# Designing an antibody Fv against a TRAM domain-containing protein

Target, a TRAM domain-containing protein: MEQDKDSLKKPLKDNAGVFVVQEGRNYDQVIVKDNNGKIGIIRDGKLLKKLKPGDVVKGIIITDKETFFVFRPLEILEKSKSEEYLKQRVIVKEGKNTDVAVIELKGPVVRKFVGKFVEVLLFPMEEKLEV

Starting Fv, numbered sequentially along each chain: VH: EVQLVESGGGLVQPGGSLRLSCVASGLSFGGYIVSWVRQAPGKGLEWVSAILLSYDIIYYSDSVKGRFTISRDSSMNTLYLQMDSLRVEDTAVYFCARSINSGDSGAYPYSNAAEYWGQGTLVTVSS VL: QSVVTQPPSVSAAPGQKVTISCSGGSFDDDDDSVSWYQQLPGTAPKLLIYDDDERPSGIPDRFSGSKSGTSATLDITGLQTGDEADYYCGTWDDEKLAQVFGGGTKLTVL

Backbone model:
């Protein structure tokens, strides 16, 4: 069996794992979750800034507490195809008449949808939002 | 016009208590890491405590753990530091700081770099 | 050794370049970030550099940062007497789950 002497691979520790990146409580925030739904806060760093919901990421758990853990990403294994849709929480407003409604979509990503045919899905939410 | 204002500093005897406040105006604490950082006279910066407000995840330095308690109000614009069992070594200017907005570097709103700082409040612990 | 070591002082004449080092931290991974702060006498710290080499709005480009291996540097060119201050580096420490500052470097402009 040939040994790769030019590449010293660090084995994954017992605290290693693969996670699907999810939306956090703030619209720009991303997190991970374990199989029991425990929240994993992603350590700040350059890799975090490349993550989007739906990405598959490999990394290590650097702290594991009762109600949360801290996750250090090491490698993006798969980029989400969800980059092809936009999800925002908005207030639907009355348009010119009662048969017309208006929403405002915000952020620079909106520009890639301007002038394109899109399918729109609306999911009613609770009136109260907690921050 | 972004501003952080600390208050509540003063003179206290060893073993006493003080409560510091940090009030934000022109910015929100929500979704950010907010920290207390102190500086003893003639010394360097020492991190004391931090909170990630979106999840109320709290960290303390070993030097204050069990004696200091960080908390916030429901409005997400006021942070507190309750300091109990004060020691002479706790004498310092206490700064409140909020992490940088990462809008240019990605999709998340928090970072470990402190962009906004208050002017500090002096705590003196002396017999 | 502390997580982060800085020289206690540096000096240079107006108009010259100075380099302040920050070493010994756990920032040898590309994902690790170093920040730099200026503290003028009697004032609060001010962020100069984040994410190793990024400048916040309003920081002139004569301040620049870099990181290589376990060492980071802050370069200041075109020194001015107003640059006389204490300078701190900072990084996140995964074991402490805490921000850690270097011991600080006093810059004297001669």

Every structure and binding outcome here is a computed prediction, not a measurement.

## Variant 1

Heavy-chain Pro109Asn with light-chain Asp94Tyr raises predicted affinity, and this becomes the running best. In CDR-L3, Tyr94 gives up salt bridges to target Arg43 and Arg72, but covers Val70 and hydrogen-bonds with Asp44 and Thr63. In CDR-H3, Asn109 only grazes target Asp28, where proline lay against Asp28 and Gln29. Either mutation could be responsible.

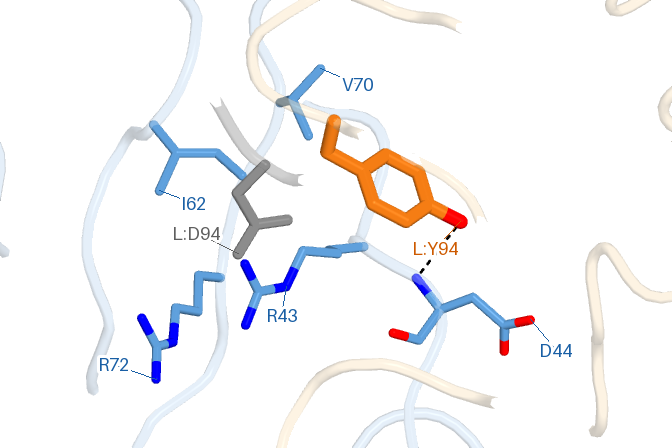
Light-chain Asp94Tyr near target Arg43, Asp44 and Arg72, with the old side chain gray, the new one orange and target residues blue. The close-ups each come from a single predicted structure, whose polar contacts are dashed; the text follows the consensus of the predictions, so the two can differ.

## Variant 2

With heavy-chain Tyr55Leu and light-chain Tyr94Glu, predicted affinity falls sharply. No reliable pose emerges, so only the old contacts offer clues. In CDR-H2, Tyr55 lies across target Ile31, Ile39 and Ile41 and hydrogen-bonds to the Arg25 backbone. Leucine lacks that reach and the hydroxyl, though Glu94 may also contribute.

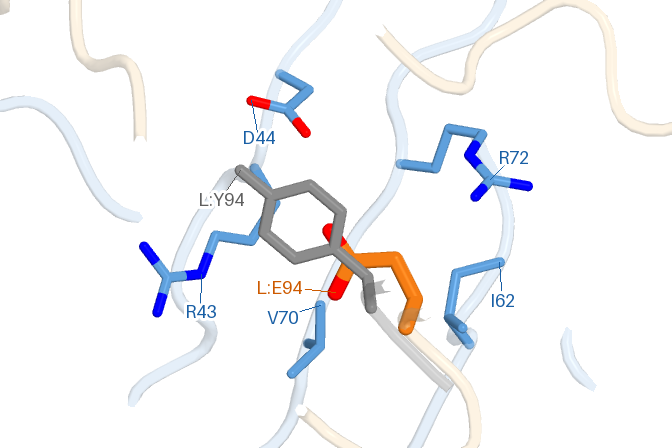
Light-chain Tyr94Glu near target Arg43, Ile62 and Arg72.

## Variant 3

Heavy-chain Tyr110Leu/Ser111Asn plus light-chain Ser33Tyr/Tyr94Asp lowers predicted affinity. Asp94 regains its arginine partners, heavy-chain 110 moves from target Leu48 to Ile41, and Asn111 and Tyr33 both engage target Asp44. However, light-chain Asp28 and Asp52 lose salt bridges to target Arg72 and Lys46, which may outweigh the gains.

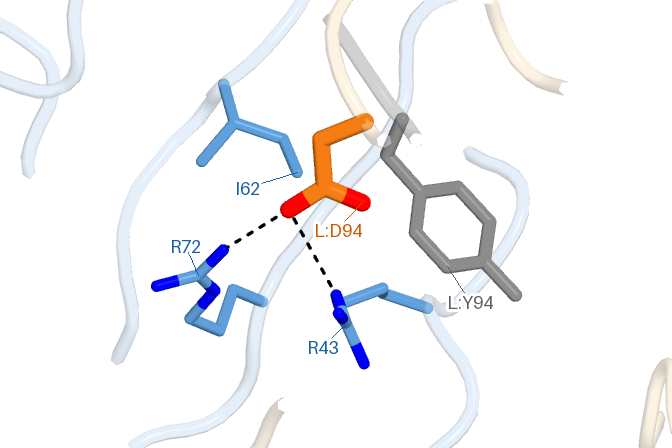
Light-chain Tyr94Asp with target Arg43, Ile62 and Arg72, the old binder laid onto the new pose.

## Variant 4

Predicted affinity falls with heavy-chain Ser54Asp/Asn101Gly/Asn112Gly. Asp54 keeps serine's hydrogen bonds and adds another to target Asn26. The glycines, though, give up contact with target Asp28 and Asp44 and may loosen CDR-H3. Light-chain Asp52 again loses target Lys46.

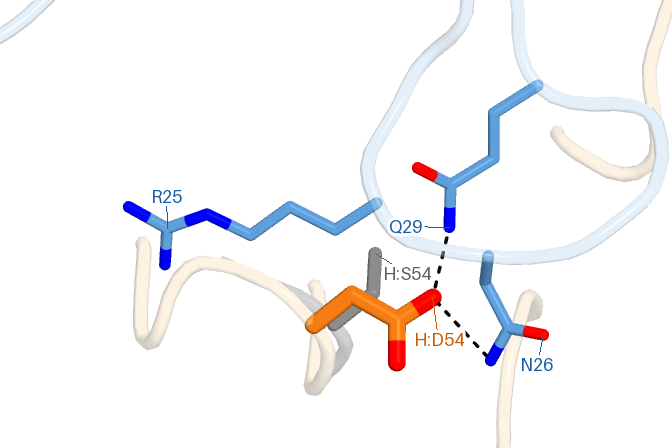
Heavy-chain Ser54Asp with target Arg25, Asn26 and Gln29, the old binder laid onto the new pose.

## Variant 5

Heavy-chain Gly31Lys/Tyr55Ile brings a drop in predicted affinity, and the complex cannot be placed with confidence. Gly31 in CDR-H1 just brushes target Asn26, where lysine may not fit. As in variant 2, an aliphatic residue replaces Tyr55, suggesting that the target's isoleucine patch prefers the ring.

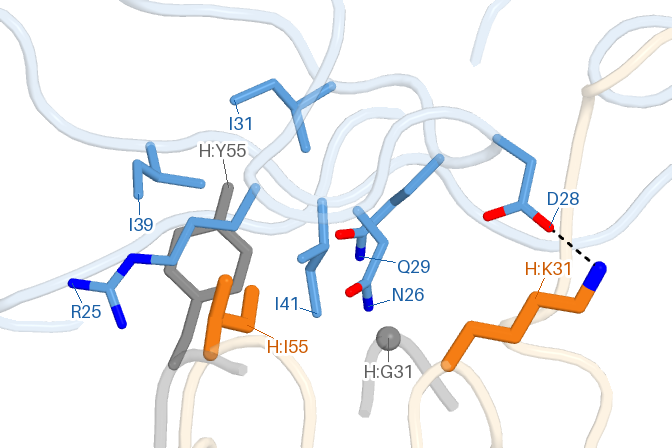
Heavy-chain Tyr55Ile and Gly31Lys near target Arg25, Asn26, Ile31, Ile39 and Ile41.

## Variant 6

Combining heavy-chain Ala107Lys/Ser111Asn with light-chain Tyr94Asp reduces predicted affinity and leaves the pose uncertain. Ala107 makes a backbone hydrogen bond with target Asp28, which a long side chain could disturb. Ser111Asn and Tyr94Asp also appear in variant 3, so either remains a suspect.

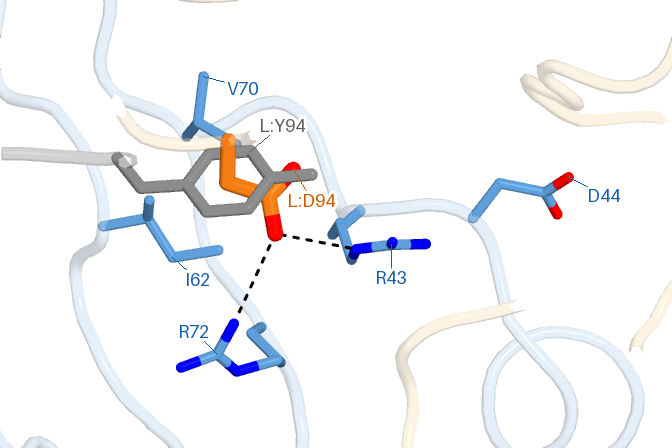
Light-chain Tyr94Asp near target Arg43, Asp44, Val70 and Arg72.

## Variant 7

For heavy-chain Asn109Leu with light-chain Ser33Gly, predicted affinity goes down, again without a dependable pose. The original residues only skim target Asp28 and Asp44, respectively, so their contacts do not explain the loss.

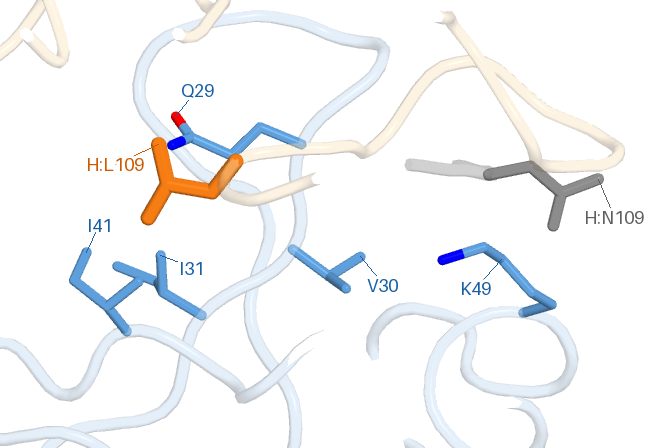
Heavy-chain Asn109Leu near target Gln29, Ile31 and Ile41, the variant laid onto the earlier pose.

## Variant 8

Heavy-chain Ser111Gly with light-chain Tyr94Asp lifts predicted affinity, giving a new running best. Asp94 restores the salt bridges to target Arg43 and Arg72. Gly111 hardly meets the target, but the pose shifts and neighboring Tyr110 gains a backbone hydrogen bond with target Asp44. Glycine may let the loop settle closer. Tyr94Asp evidently need not be harmful, which casts more suspicion on its companions in variants 3 and 6.

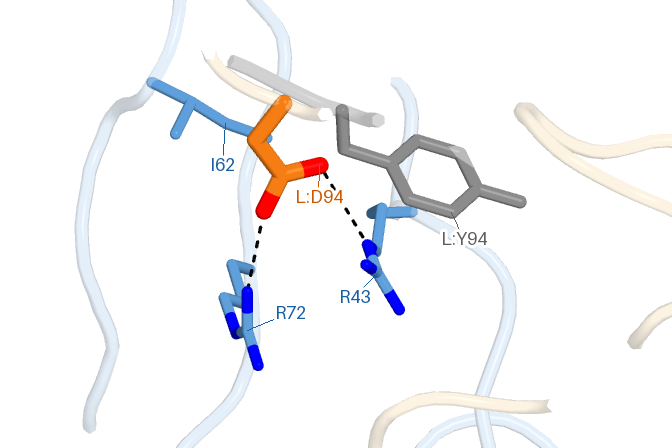
Light-chain Tyr94Asp with target Arg43, Ile62 and Arg72, the old binder laid onto the new pose.

## Variant 9

Predicted affinity declines with heavy-chain Asp104Gly/Ala107Leu/Asn112Gln and light-chain Asp32Thr. Leu107 reaches target Asp28 and Gln112 stays against Asp44, but Gly104 loses Lys49. In CDR-L1, Thr32 trades salt bridges to target Arg43 and Arg72 for a hydrogen bond to Arg43. The pose shifts, and the light chain's weaker hold on target Lys46 and Leu47 may be the cost.

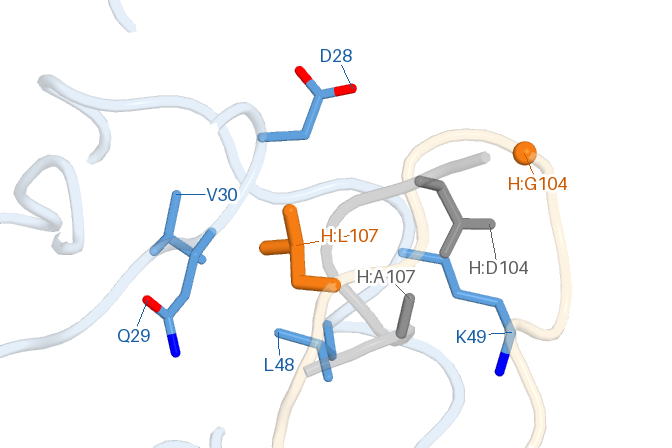
Heavy-chain Ala107Leu and Asp104Gly near target Asp28, Leu48 and Lys49.

## Variant 10

Heavy-chain Leu52Ile/Ser105Arg lowers predicted affinity. Ile52 makes less contact with target Ile41 than leucine does. Arg105 forfeits serine's hydrogen bond to the target Leu48 backbone for glancing contacts, and its charge may be unwelcome near Lys49. In the shifted pose, light-chain Asp31 also leaves target Leu47.

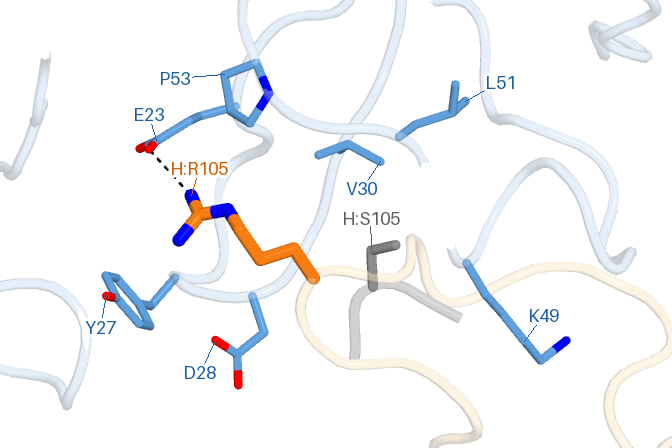
Heavy-chain Ser105Arg near target Asp28, Val30, Lys49 and Leu51.

## Variant 11

A steep fall in predicted affinity follows heavy-chain Leu52Ile/Gly111Ser/Asn112Asp, with no trustworthy pose. Asn112 rests against target Asp44, so aspartate there would probably be repelled. Reversing Gly111 or weakening the contact with target Ile41 could add to the loss.

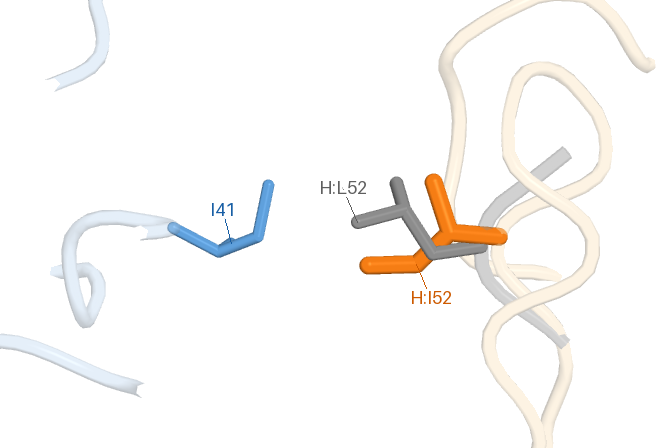
Heavy-chain Leu52Ile beside target Ile41, the variant laid onto the earlier pose.

## Variant 12

With heavy-chain Ile58Thr/Tyr110Phe and light-chain Asp32Thr, predicted affinity rises, and the mutations carry forward. As the pose shifts, Phe110 keeps target Val70 and the Asp44 backbone bond while trading Arg43 for Ile41 and Phe68. Dropping the hydroxyl plausibly suits these nonpolar neighbors. Position 58 has no lasting target contact either way. Thr32 again swaps its salt bridges for a hydrogen bond to target Arg43, so that charge appears dispensable here.

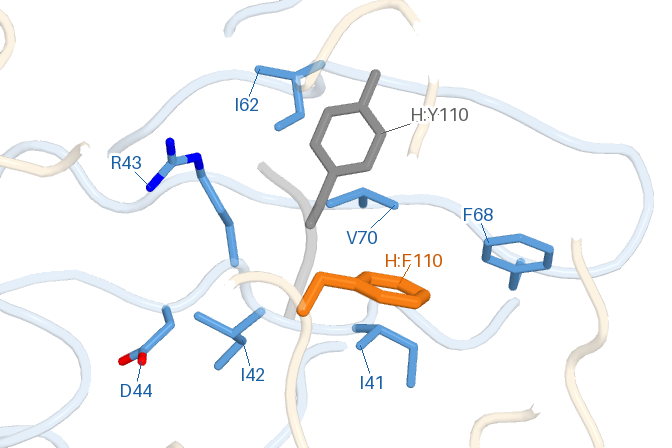
Heavy-chain Tyr110Phe among target Ile41, Asp44, Phe68 and Val70.

## Variant 13

Heavy-chain Ile33Pro/Leu52Ile/Asn112Thr/Ala113Pro increases predicted affinity and takes over as the running best. Where Asn112 only brushes target Asp44, Thr112 hydrogen-bonds to it through both backbone and side chain. The prolines make little or no contact but may stiffen their loops. The pose shifts, adding hydrogen bonds from heavy-chain Gly31, Ser105 and Ala107 to target Asn26, Lys49 and Asp28, respectively. Ile52 again loosens contact with target Ile41, yet is tolerated in this combination.

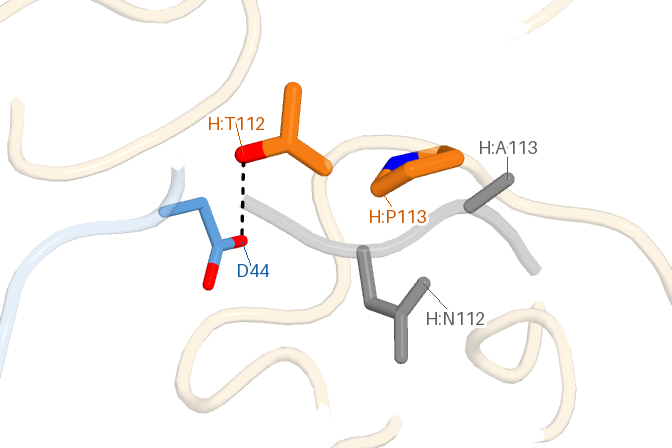
Heavy-chain Asn112Thr and Ala113Pro beside target Asp44.

## Variant 14

Heavy-chain Tyr32Phe/Ile57Glu/Tyr108Met plus light-chain Tyr50Phe sends predicted affinity far lower. Glu57 puts a charge where isoleucine covers target Ile41 and Phe68. Met108 moves to target Asn26 and Gln29, abandoning tyrosine's contacts with Asp44 and Lys49. Heavy-chain Asn109 and Phe110 lose their backbone bonds to Asp44 as well. The new phenylalanines shed only faint contacts, so positions 57 and 108 seem likelier causes.

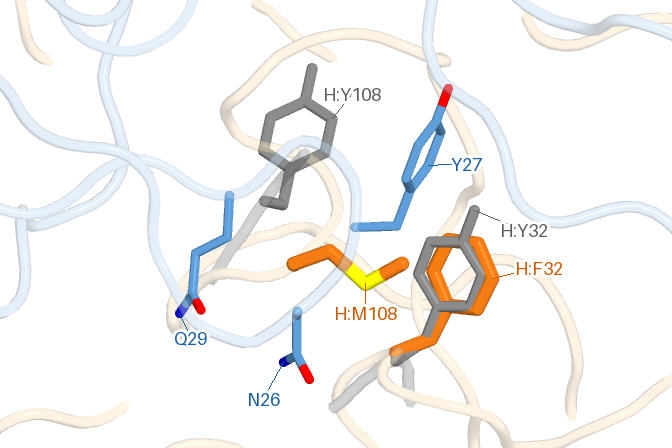
Heavy-chain Tyr108Met and Tyr32Phe with target Asn26, Tyr27 and Gln29, the old binder laid onto the new pose.

## Variant 15

Predicted affinity falls markedly with heavy-chain Ser54His/Ser105Thr/Ala107Gln/Tyr108Met. His54 finds target Arg25 and Asn26 but loses the hydrogen bond to Gln29. Thr105 and Gln107 lose hydrogen bonds to the backbones of target Lys49 and Asp28. Met108 again leaves Asp44 and Lys49, suggesting that Tyr108 matters, although it is never changed alone.

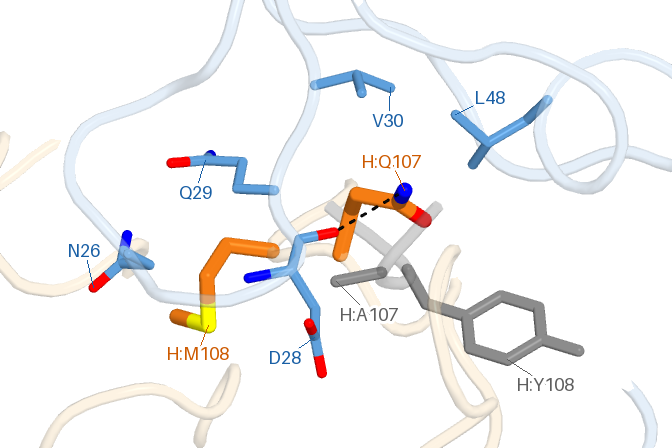
Heavy-chain Ala107Gln and Tyr108Met with target Asn26, Asp28, Gln29 and Leu48, the old binder laid onto the new pose.

## The final design and the target's preferences

Variant 13 is the overall best, with a confidently modelled interface and much higher predicted affinity than the start. It carries heavy-chain Ile33Pro/Leu52Ile/Ile58Thr/Pro109Asn/Tyr110Phe/Ser111Gly/Asn112Thr/Ala113Pro and light-chain Asp32Thr.

Final Fv: VH: EVQLVESGGGLVQPGGSLRLSCVASGLSFGGYPVSWVRQAPGKGLEWVSAIILSYDITYYSDSVKGRFTISRDSSMNTLYLQMDSLRVEDTAVYFCARSINSGDSGAYNFGTPAEYWGQGTLVTVSS VL: QSVVTQPPSVSAAPGQKVTISCSGGSFDDDDTSVSWYQQLPGTAPKLLIYDDDERPSGIPDRFSGSKSGTSATLDITGLQTGDEADYYCGTWDDEKLAQVFGGGTKLTVL

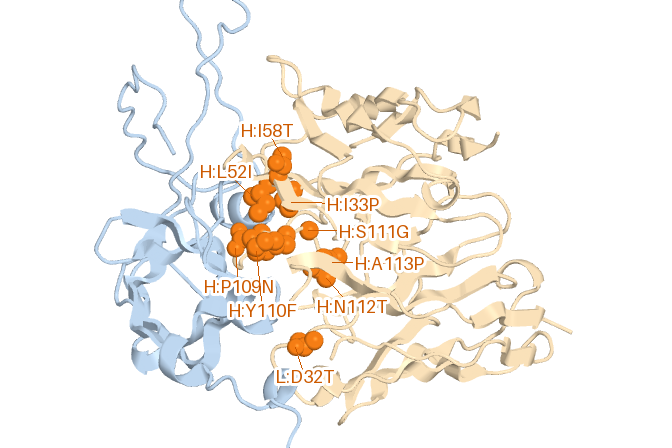
The final complex, with the target pale blue, the binder pale orange and side chains that differ from the start as orange spheres.

Since mutations always come in groups, the preferences at individual positions are inferences. The predictions favor covering the target's nonpolar surface (Ile31, Ile39, Ile41, Phe68 and Val70) with aromatic or hydrophobic side chains: heavy-chain Tyr55, Ile57 and Phe110. They also favor surrounding target Asp44 with hydrogen bonds from heavy-chain Asn109 through Thr112, with glycine at 111 and Tyr108 bridging to target Lys49.

The target's basic residues pair with light-chain aspartates: Asp29, Asp31 and Asp94 at the Arg43 and Arg72 patch, Asp52 at Lys46, and Asp51 at Lys49. Neutral threonine suffices at light-chain 32.

On the heavy chain, the predictions favor keeping 105 and 107 small, and avoiding aliphatic replacements for Tyr55 or Tyr108, asparagine at 111, and negative charge at 57 or 112.